# Mutating an antibody Fv against a BolA-like protein

The target was a BolA-like protein with this sequence: MSLKAKLEEALTKALKPTFLELIDQSGGCGPSFVIKIVSKQFTNVKLLERHRMVNSAIAEHMPLIHSVSMKCKTPEEFHTETQNM

The starting Fv, numbered sequentially along each chain, was: VH: EVQLVESGGGLVQPGGSLRLSCAASGYSLKFSWVNWVRQAPGKGLEWVGDIYPSTGVTNYNQNFKDRFTISRDKSKNTAYLQMNSLRAEDTAVYYCARGGLNPIRARALEYWGQGTLVTVSS VL: DIQMTQSPSSLSASVGDRVTITCRASESIIRNGVNDLNWFQQKPGKAPKLLIYSASKLLSGVPSRFSGSGSGTDFTLTISSLQPEDFATYYCHQDYDSYWAFGQGTKVEIK

This is the structural model for those sequences.
């Protein structure tokens, strides 16, 4: 199972997302990902803590990762954005 | 419209196996967990487990102790419930259900199929 | 696992009565101010129908005589004026953790 698939599995189990997308930006520098995740568990949670929740979910795999960036939204935040497109 | 249709129910002997299907139409899998819920005759609702079709991640009610396996086929927009080592107490109507299309209600079971009956008897 | 206990198991009431059904979770099911509790109605031979999500939010198309309240571990479904079509079994359900659970159900019978 690929590193991407392992990250997807970990995030799905930990955060029960309603939207999850990992963009693989890996190159010669090693595994790199952009994580877009929507979870009810982020409701009323400040951005720094959302990032900590994501990092905690993937902590087991972090030694294999060169870089990760993330966008963490509540269902309400995500819904509002899609209505404004 | 969103539709869920269960199939594969029937009569099976104790110790047997059966695979149920939940065919879905009219929705995006990205916003749903697909759930199996059963109801024995005259009894309450019992959650069996779920699957997130995008990643295949599953969770199970411990009462089934590895006898049941949930899977999916993304190309057919279908989830499955494989039931093994069936017992008389597994006799029930089996429903599939999913959350709402609105991300806000994506964990509430807004849409249900009509159910499929499984009878386990000798 | 979080267990859900409903009370009463059954009740009989007249049309026009105010009916209350309680649901208790074995552990708190509130996260960051949001209660992960849903209420369902089920009529004989039919699939369950969602009435209320997040403890108190009424699904579109559900009559306003239905309301939900409570927080943490103790929740209530109220029917303010019982109608003949409200004869059904009602279930609470938690979607808080990875292992979901329904209450045992409350059968409401019209006198």
């Amino acid at each position: 199972m690929s590193l991407k698939a392992k990250l997807e599995e970990a995030l799905t189990k930990a955060l029960k997302p309603t939207f999850l997308e990992l963009i693989d930006q890996s190159g010669g520098c090693g595994p790199s990902f952009v994580i877009k995740i929507v979870s009810k568990q982020f409701t009323n949670v400040k951005l720094l803590e959302r990032h900590r929740m994501v990092n905690s979910a993937i902590a087991e795999h972090m030694p294999l990762i060169h870089s990760v960036s993330m966008k963490c939204k509540t269902p309400e935040e995500f819904h509002t954005e899609t209505q404004n497109m | 419209e969103v539709q869920l249709v269960e199939s594969g129910g029937g009569l099976v002997q104790p110790g047997g196996s059966l695979r149920l299907s939940c065919a879905a139409s009219g929705y995006s899998l990205k916003f749903s967990w697909v759930n199996w819920v059963r109801q024995a005759p005259g009894k309450g609702l019992e959650w069996v487990g779920d699957i997130y079709p995008s990643t295949g991640v599953t969770n199970y009610n411990q009462n089934f102790k590895d006898r049941f396996t949930i899977s999916r086929d993304k190309s057919k927009n279908t989830a499955y419930l494989q039931m093994n080592s069936l017992r008389a107490e597994d006799t029930a109507v089996y429903y599939c259900a999913r959350g709402g299309l609105n991300p806000i209600r994506a964990r509430a079971l807004e849409y249900w199929g009509q159910g499929t009956l499984v009878t386990v008897s000798s | 696992d979080i267990q859900m206990t409903q009370s009463p198991s059954s009740l009989s009431a007249s049309v026009g009565d105010r009916v209350t059904i309680t649901c208790r979770a074995s552990e708190s099911i509130i996260r960051n101010g949001v209660n992960d509790l849903n209420w369902f109605q089920q009529k004989p031979g039919k699939a369950p129908k969602l009435l209320i999500y997040s403890a108190s939010k009424l699904l579109s198309g559900v009559p306003s005589r239905f309301s939900g309240s409570g927080s943490g571990t103790d929740f209530t479904l109220t029917i303010s004026s019982l109608q003949p079509e409200d004869f059904a079994t009602y279930y609470c359900h938690q979607d808080y953790d990875s292992y979901w659970a329904f209450g045992q159900g409350t059968k409401v019978e019209i006198k």

All structures and outcomes here are computed predictions, with no experimental confirmation.

## 1. Heavy-chain alanine 108 to isoleucine

The isoleucine 108 form was predicted to grip the target more tightly than the starting design, and became the running best. Neither side chain at this CDR-H3 position made steady contact with the target. Nearby, heavy-chain Arg107 picked up target Thr18, while heavy-chain Pro103 left target Pro75. The larger, branched side chain may have adjusted the loop, but the contacts did not settle the cause.

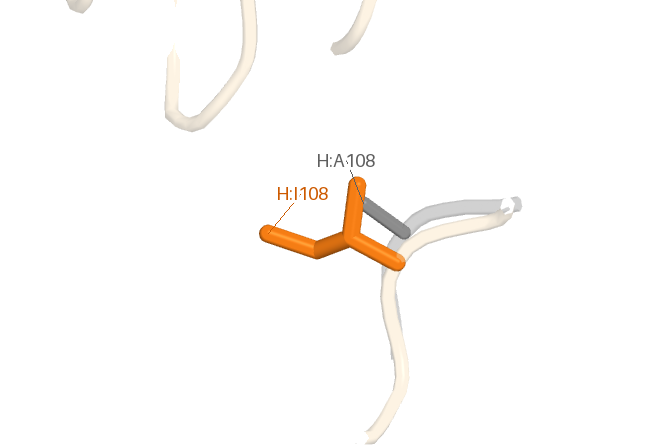
Heavy-chain alanine 108 to isoleucine, with the old side chain gray, the new one orange, and no target residue (blue in these close-ups) near enough to draw. In every panel, a dashed line is a polar contact in that particular model; the description keeps to bonds found in a majority of the models.

## 2. Heavy-chain isoleucine 104 to glutamine

Against the running best, the predicted binding outcome for glutamine 104 was a loss, so isoleucine stayed. In CDR-H3, Ile104 had rested against Glu76 and His79 on a target helix. Glutamine kept only Glu76. A flexible, polar side chain probably covered the histidine ring less well than a compact hydrophobic one.

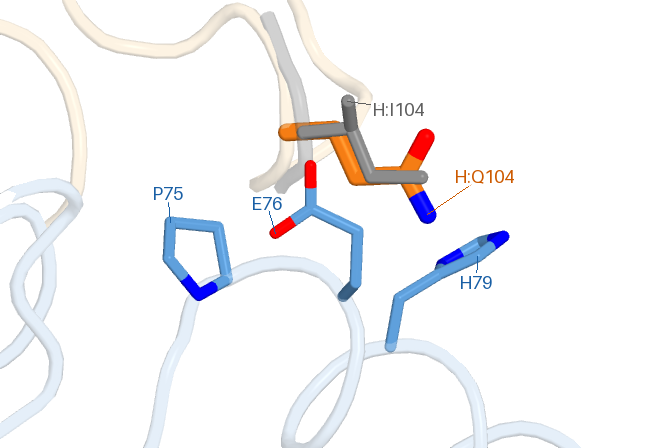
Heavy-chain isoleucine 104 to glutamine beside target Pro75, Glu76 and His79.

## 3. Heavy-chain phenylalanine 31 to methionine

With methionine 31, modelled binding stayed about where it was, and the running best was unchanged. In that design, Phe31 of CDR-H1 only grazed target Thr18, whereas methionine lay against target Phe19. Exchanging one greasy side chain for another apparently added little at this strand.

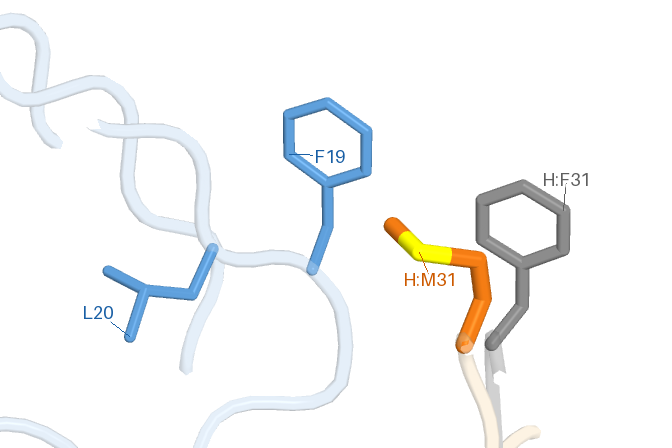
Heavy-chain phenylalanine 31 to methionine near target Phe19 and Leu20.

## 4. Heavy-chain threonine 55 to aspartate

Aspartate 55 was predicted to be strongly unfavorable and was dropped. Thr55, in CDR-H2, had touched target Glu8 and hydrogen-bonded to target Thr12. Aspartate kept the bond and sat against Thr12, but lost Glu8. The likely problem was charge, since the mutation put a carboxylate beside a target helix carrying Glu8 and Glu9.

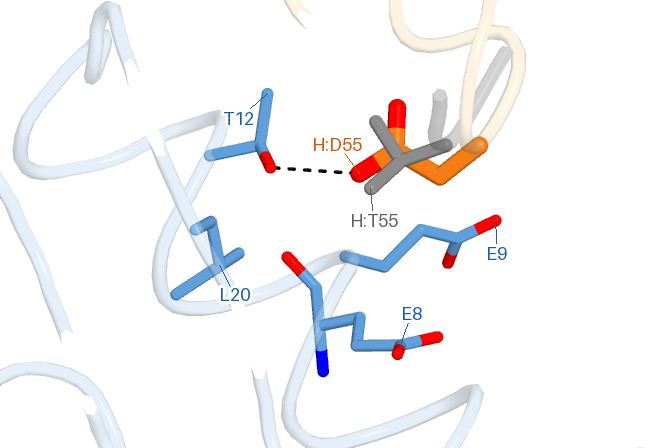
Heavy-chain threonine 55 to aspartate with target Glu8, Glu9, Thr12 and Leu20.

## 5. Light-chain aspartate 95 to phenylalanine

The phenylalanine 95 form was expected to hold the target less tightly, so it was set aside. Asp95 in CDR-L3 had formed a salt bridge with target Lys40, and the ring found no lasting contact in its place. Light-chain Asn32 gained a hydrogen bond to the backbone of target Gln41, which apparently could not make up for the missing charge pair.

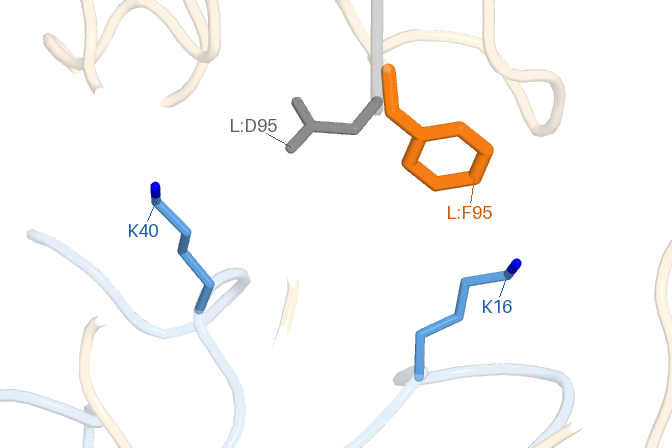
Light-chain aspartate 95 to phenylalanine with target Lys16 and Lys40.

## 6. Heavy-chain arginine 107 to isoleucine

The computed binding outcome for isoleucine 107 was a gain, making this variant the running best. Arg107 in CDR-H3 had lain against target Lys16 and Thr18, bringing a positive charge close to a lysine. Isoleucine kept those contacts and also reached target Lys40, while light-chain Asp95 added a backbone hydrogen bond to Lys40. Removing the repulsion probably helped, and a hydrophobic side chain can sit comfortably along the carbon stem of a lysine.

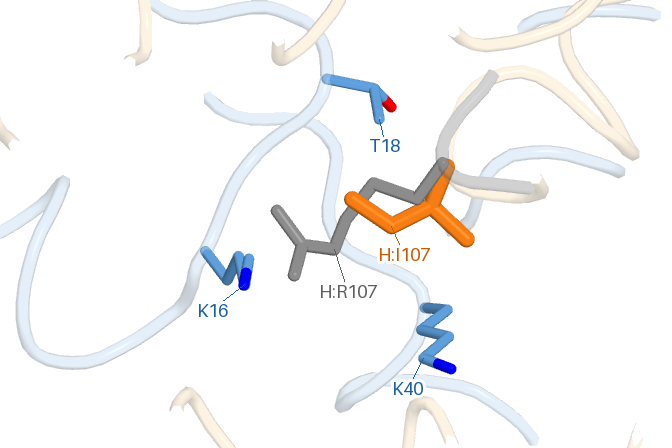
Heavy-chain arginine 107 to isoleucine among target Lys16, Thr18 and Lys40.

## 7. Heavy-chain tyrosine 52 to isoleucine

When it came to isoleucine 52, predicted binding got much worse, and tyrosine was retained. The Tyr52 ring in CDR-H2 had pressed against target Thr12 and Pro17, which isoleucine only brushed. Heavy-chain Thr55 also lost its hydrogen bond to Thr12. Aromatic rings pair well with proline, and the shorter side chain probably could not fill the same space.

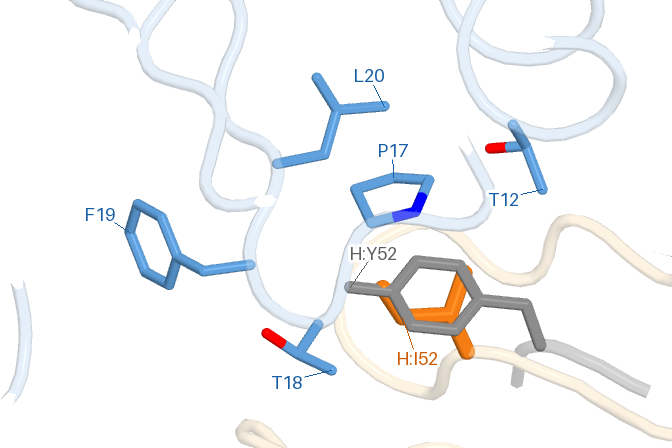
Heavy-chain tyrosine 52 to isoleucine facing target Thr12 and Pro17 through Leu20.

## 8. Heavy-chain tryptophan 33 to proline

Proline 33 was highly unfavorable in the prediction and was discarded. Trp33 in CDR-H1 had covered target Thr12 and Lys16 and hydrogen-bonded to the backbone of target Pro17. Proline held none of these. The disruption spread, with heavy-chain Thr55 losing its bond to Thr12 and heavy-chain Ile107 leaving Lys16. Despite some new contacts elsewhere, the result suggested that the indole anchored this patch, though proline may also have strained the backbone.

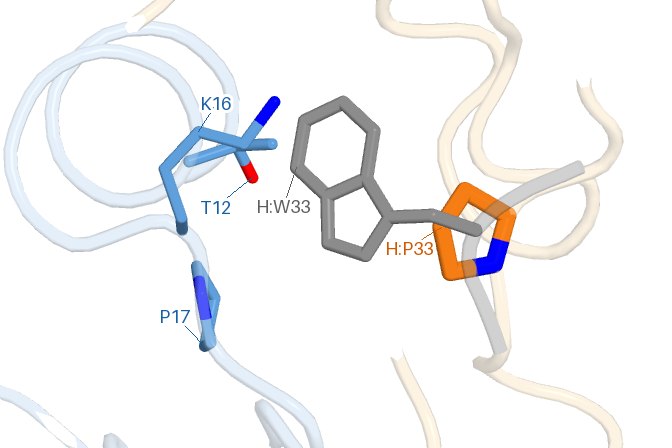
Heavy-chain tryptophan 33 to proline with target Thr12, Lys16 and Pro17.

## 9. Heavy-chain aspartate 50 to leucine

The leucine 50 form was predicted to bind far less tightly and was not kept. Asp50 in CDR-H2 had made a salt bridge with target Lys16, while leucine made no stable contact. Light-chain Trp100 also came away from Lys16, and heavy-chain Ile107 from target Lys40. A lysine surrounded by hydrophobic side chains probably needs a counter-charge at its tip, which leucine could not supply.

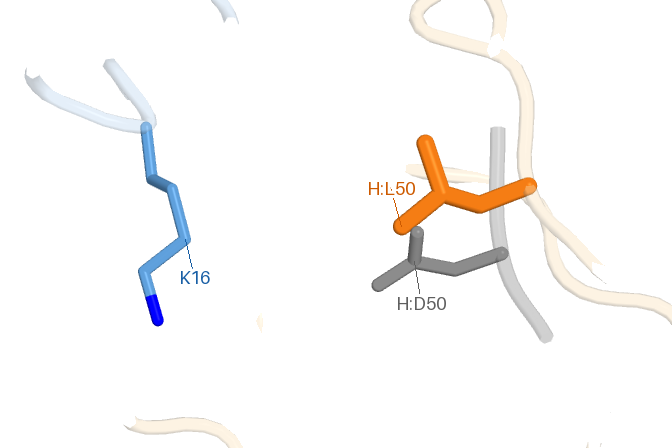
Heavy-chain aspartate 50 to leucine beside target Lys16.

## 10. Heavy-chain isoleucine 107 to valine

Compared with the running best, the modelled outcome for valine 107 was a wash, so isoleucine remained. Valine still met target Thr18 and Lys40 but no longer reached Lys16. That fitted the idea that replacing arginine with something uncharged and hydrophobic mattered more than the exact length of the replacement.

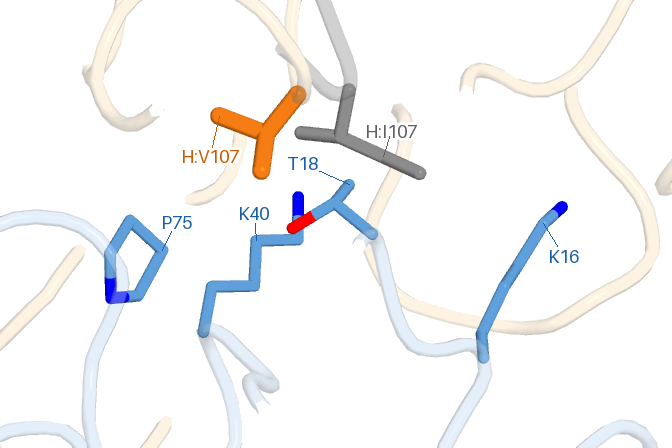
Heavy-chain isoleucine 107 to valine with target Lys16, Thr18, Lys40 and Pro75.

## 11. Heavy-chain proline 103 to valine

With valine 103, expected binding got worse, and proline stayed. Pro103 in CDR-H3 had sat against target Phe78 and His79. Valine kept these and added target Thr18, Val38 and Pro75, while heavy-chain Ile107 lost Thr18. Valine may have crowded that neighbor, but the contacts did not clearly explain the loss. Touching more of the target did not guarantee a better prediction.

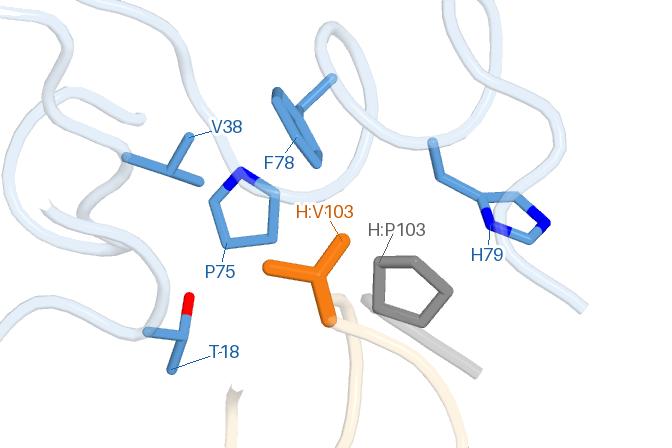
Heavy-chain proline 103 to valine among target Thr18, Val38, Pro75, Phe78 and His79.

## 12. Heavy-chain phenylalanine 31 to asparagine

Asparagine 31 was computed to be favorable and was carried forward as the running best. Phe31 had by now been resting against target Phe19. Asparagine preserved that contact and hydrogen-bonded to the backbone of target Leu20, and heavy-chain Tyr52 gained a bond to the backbone of Phe19. Exposed backbone on a strand offers partners for a small amide, which could explain why asparagine helped where methionine had not.

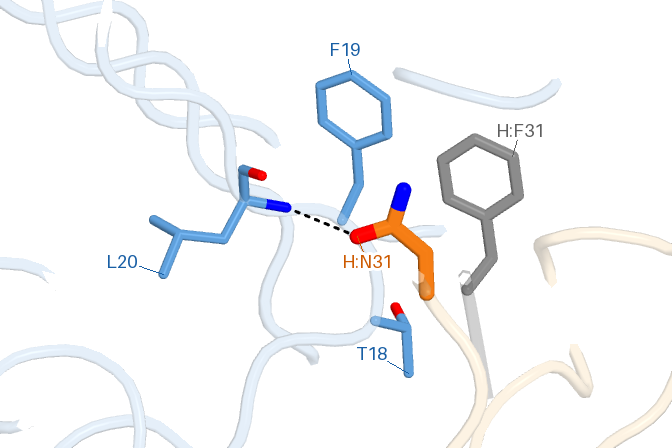
Heavy-chain phenylalanine 31 to asparagine along target Thr18, Phe19 and Leu20.

## 13. Heavy-chain tryptophan 33 to tyrosine

The tyrosine 33 form had a weaker predicted grip, so tryptophan was kept. Tyrosine still met target Lys16 and bonded to the backbone of target Pro17, but it lost the tryptophan's contact with Thr12. Heavy-chain Asn31 also lost its bond to target Leu20. The smaller ring seemed to do part of the indole's job, consistent with a milder setback than proline had caused.

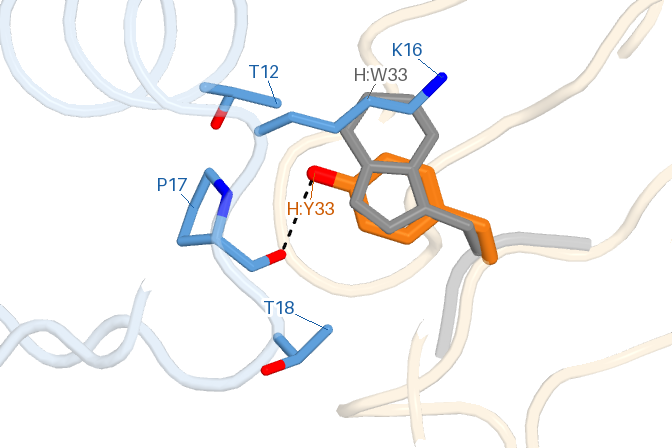
Heavy-chain tryptophan 33 to tyrosine with target Thr12, Lys16, Pro17 and Thr18.

## 14. Heavy-chain tyrosine 52 to tryptophan

For tryptophan 52, the predicted binding outcome was a loss, leaving the running best in place. Tyr52 now hydrogen-bonded to the backbone of target Phe19 and Leu20 as well as covering Thr12 and Pro17. Tryptophan spread over target Thr12, Pro17, Thr18 and Phe19 but made neither bond. Heavy-chain Asn31 and Thr55 lost their hydrogen bonds too. The extra bulk probably upset a polar network that the tyrosine hydroxyl fitted.

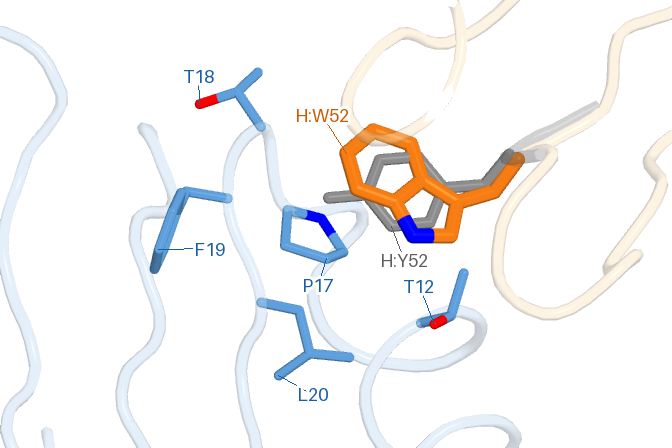
Heavy-chain tyrosine 52 to tryptophan against target Thr12 and Pro17 through Leu20.

## 15. Heavy-chain tyrosine 52 to leucine

When it came to leucine 52, modelled binding fell sharply, and tyrosine again stayed. Leucine touched only target Thr12, giving up Pro17 and the backbone bonds, and heavy-chain Asn31 lost its bond to target Leu20. Both aliphatic replacements had suffered large losses and tryptophan a more moderate one, suggesting that this position needed an aromatic ring, preferably with a hydroxyl.

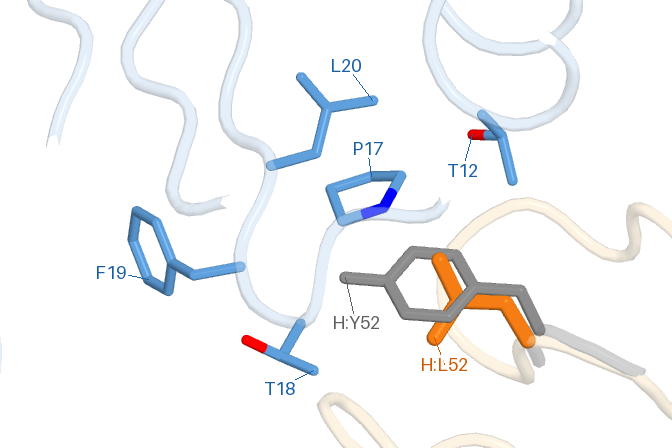
Heavy-chain tyrosine 52 to leucine opposite target Thr12 and Pro17 through Leu20.

## 16. Light-chain aspartate 97 to alanine

Alanine 97 had no appreciable predicted effect and was not adopted. In CDR-L3, aspartate and alanine alike only skimmed target Lys16. Unlike heavy-chain Asp50, this aspartate had formed no salt bridge with the lysine, which probably explained why its charge was dispensable.

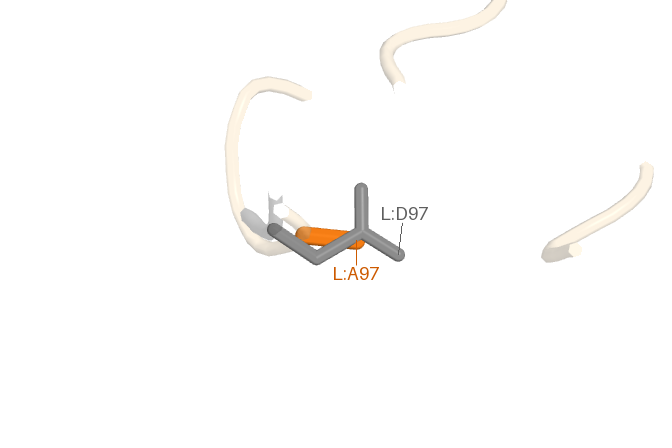
Light-chain aspartate 97 to alanine, with no target residue close enough to draw.

## 17. Heavy-chain proline 103 to glutamate

The glutamate 103 form was predicted to hold the target about as tightly as the running best, so proline remained. Glutamate kept the contacts with target Phe78 and His79 and added hydrogen bonds to His79 and Thr82. Those bonds may only have repaid the cost of desolvating and ordering a flexible, charged side chain. The result also showed that proline itself was not essential here.

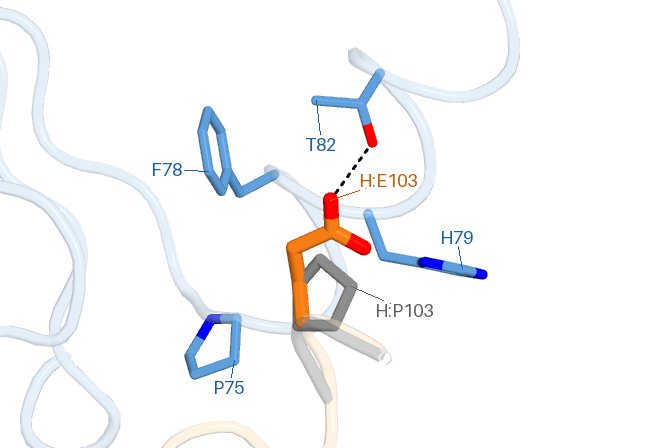
Heavy-chain proline 103 to glutamate with target Pro75, Phe78, His79 and Thr82.

## The best design and what the target wants

The best design was variant 12, which combined three heavy-chain mutations: alanine 108 to isoleucine, arginine 107 to isoleucine and phenylalanine 31 to asparagine. It was predicted to bind far better than the start, with a confidently modelled interface.

Its sequence was: VH: EVQLVESGGGLVQPGGSLRLSCAASGYSLKNSWVNWVRQAPGKGLEWVGDIYPSTGVTNYNQNFKDRFTISRDKSKNTAYLQMNSLRAEDTAVYYCARGGLNPIRAIILEYWGQGTLVTVSS VL: DIQMTQSPSSLSASVGDRVTITCRASESIIRNGVNDLNWFQQKPGKAPKLLIYSASKLLSGVPSRFSGSGSGTDFTLTISSLQPEDFATYYCHQDYDSYWAFGQGTKVEIK

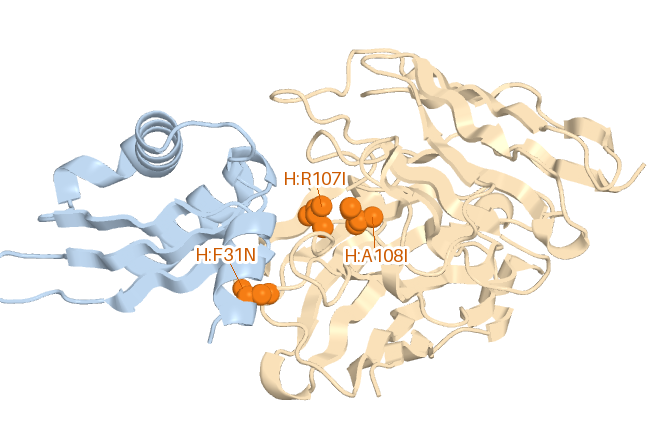
The final complex, with the target pale blue, the binder pale orange and the side chains that differ from the start as orange spheres.

The predictions favored a core built around target Thr12 and the stretch from Lys16 to Leu20. Heavy-chain Trp33 and Tyr52 supplied rings with well-placed hydrogen-bonding groups, and every replacement tried for them fared worse. Beside them, a small amide at heavy-chain 31 suited the target's backbone, and neutral heavy-chain Thr55 suited its acidic helix.

For target Lys16 and Lys40, the predictions favored salt bridges from heavy-chain Asp50 and light-chain Asp95, respectively, with isoleucine or valine at heavy-chain 107 alongside. Around target His79, they favored heavy-chain Ile104, with proline or glutamate at 103. Heavy-chain Ile108 appeared to help indirectly.

The changes to avoid, by these predictions, were a positive charge near the target's lysines, a negative charge near its Glu8 and Glu9, loss of the tested salt bridges, and extra contact gained at the expense of the core hydrogen bonds.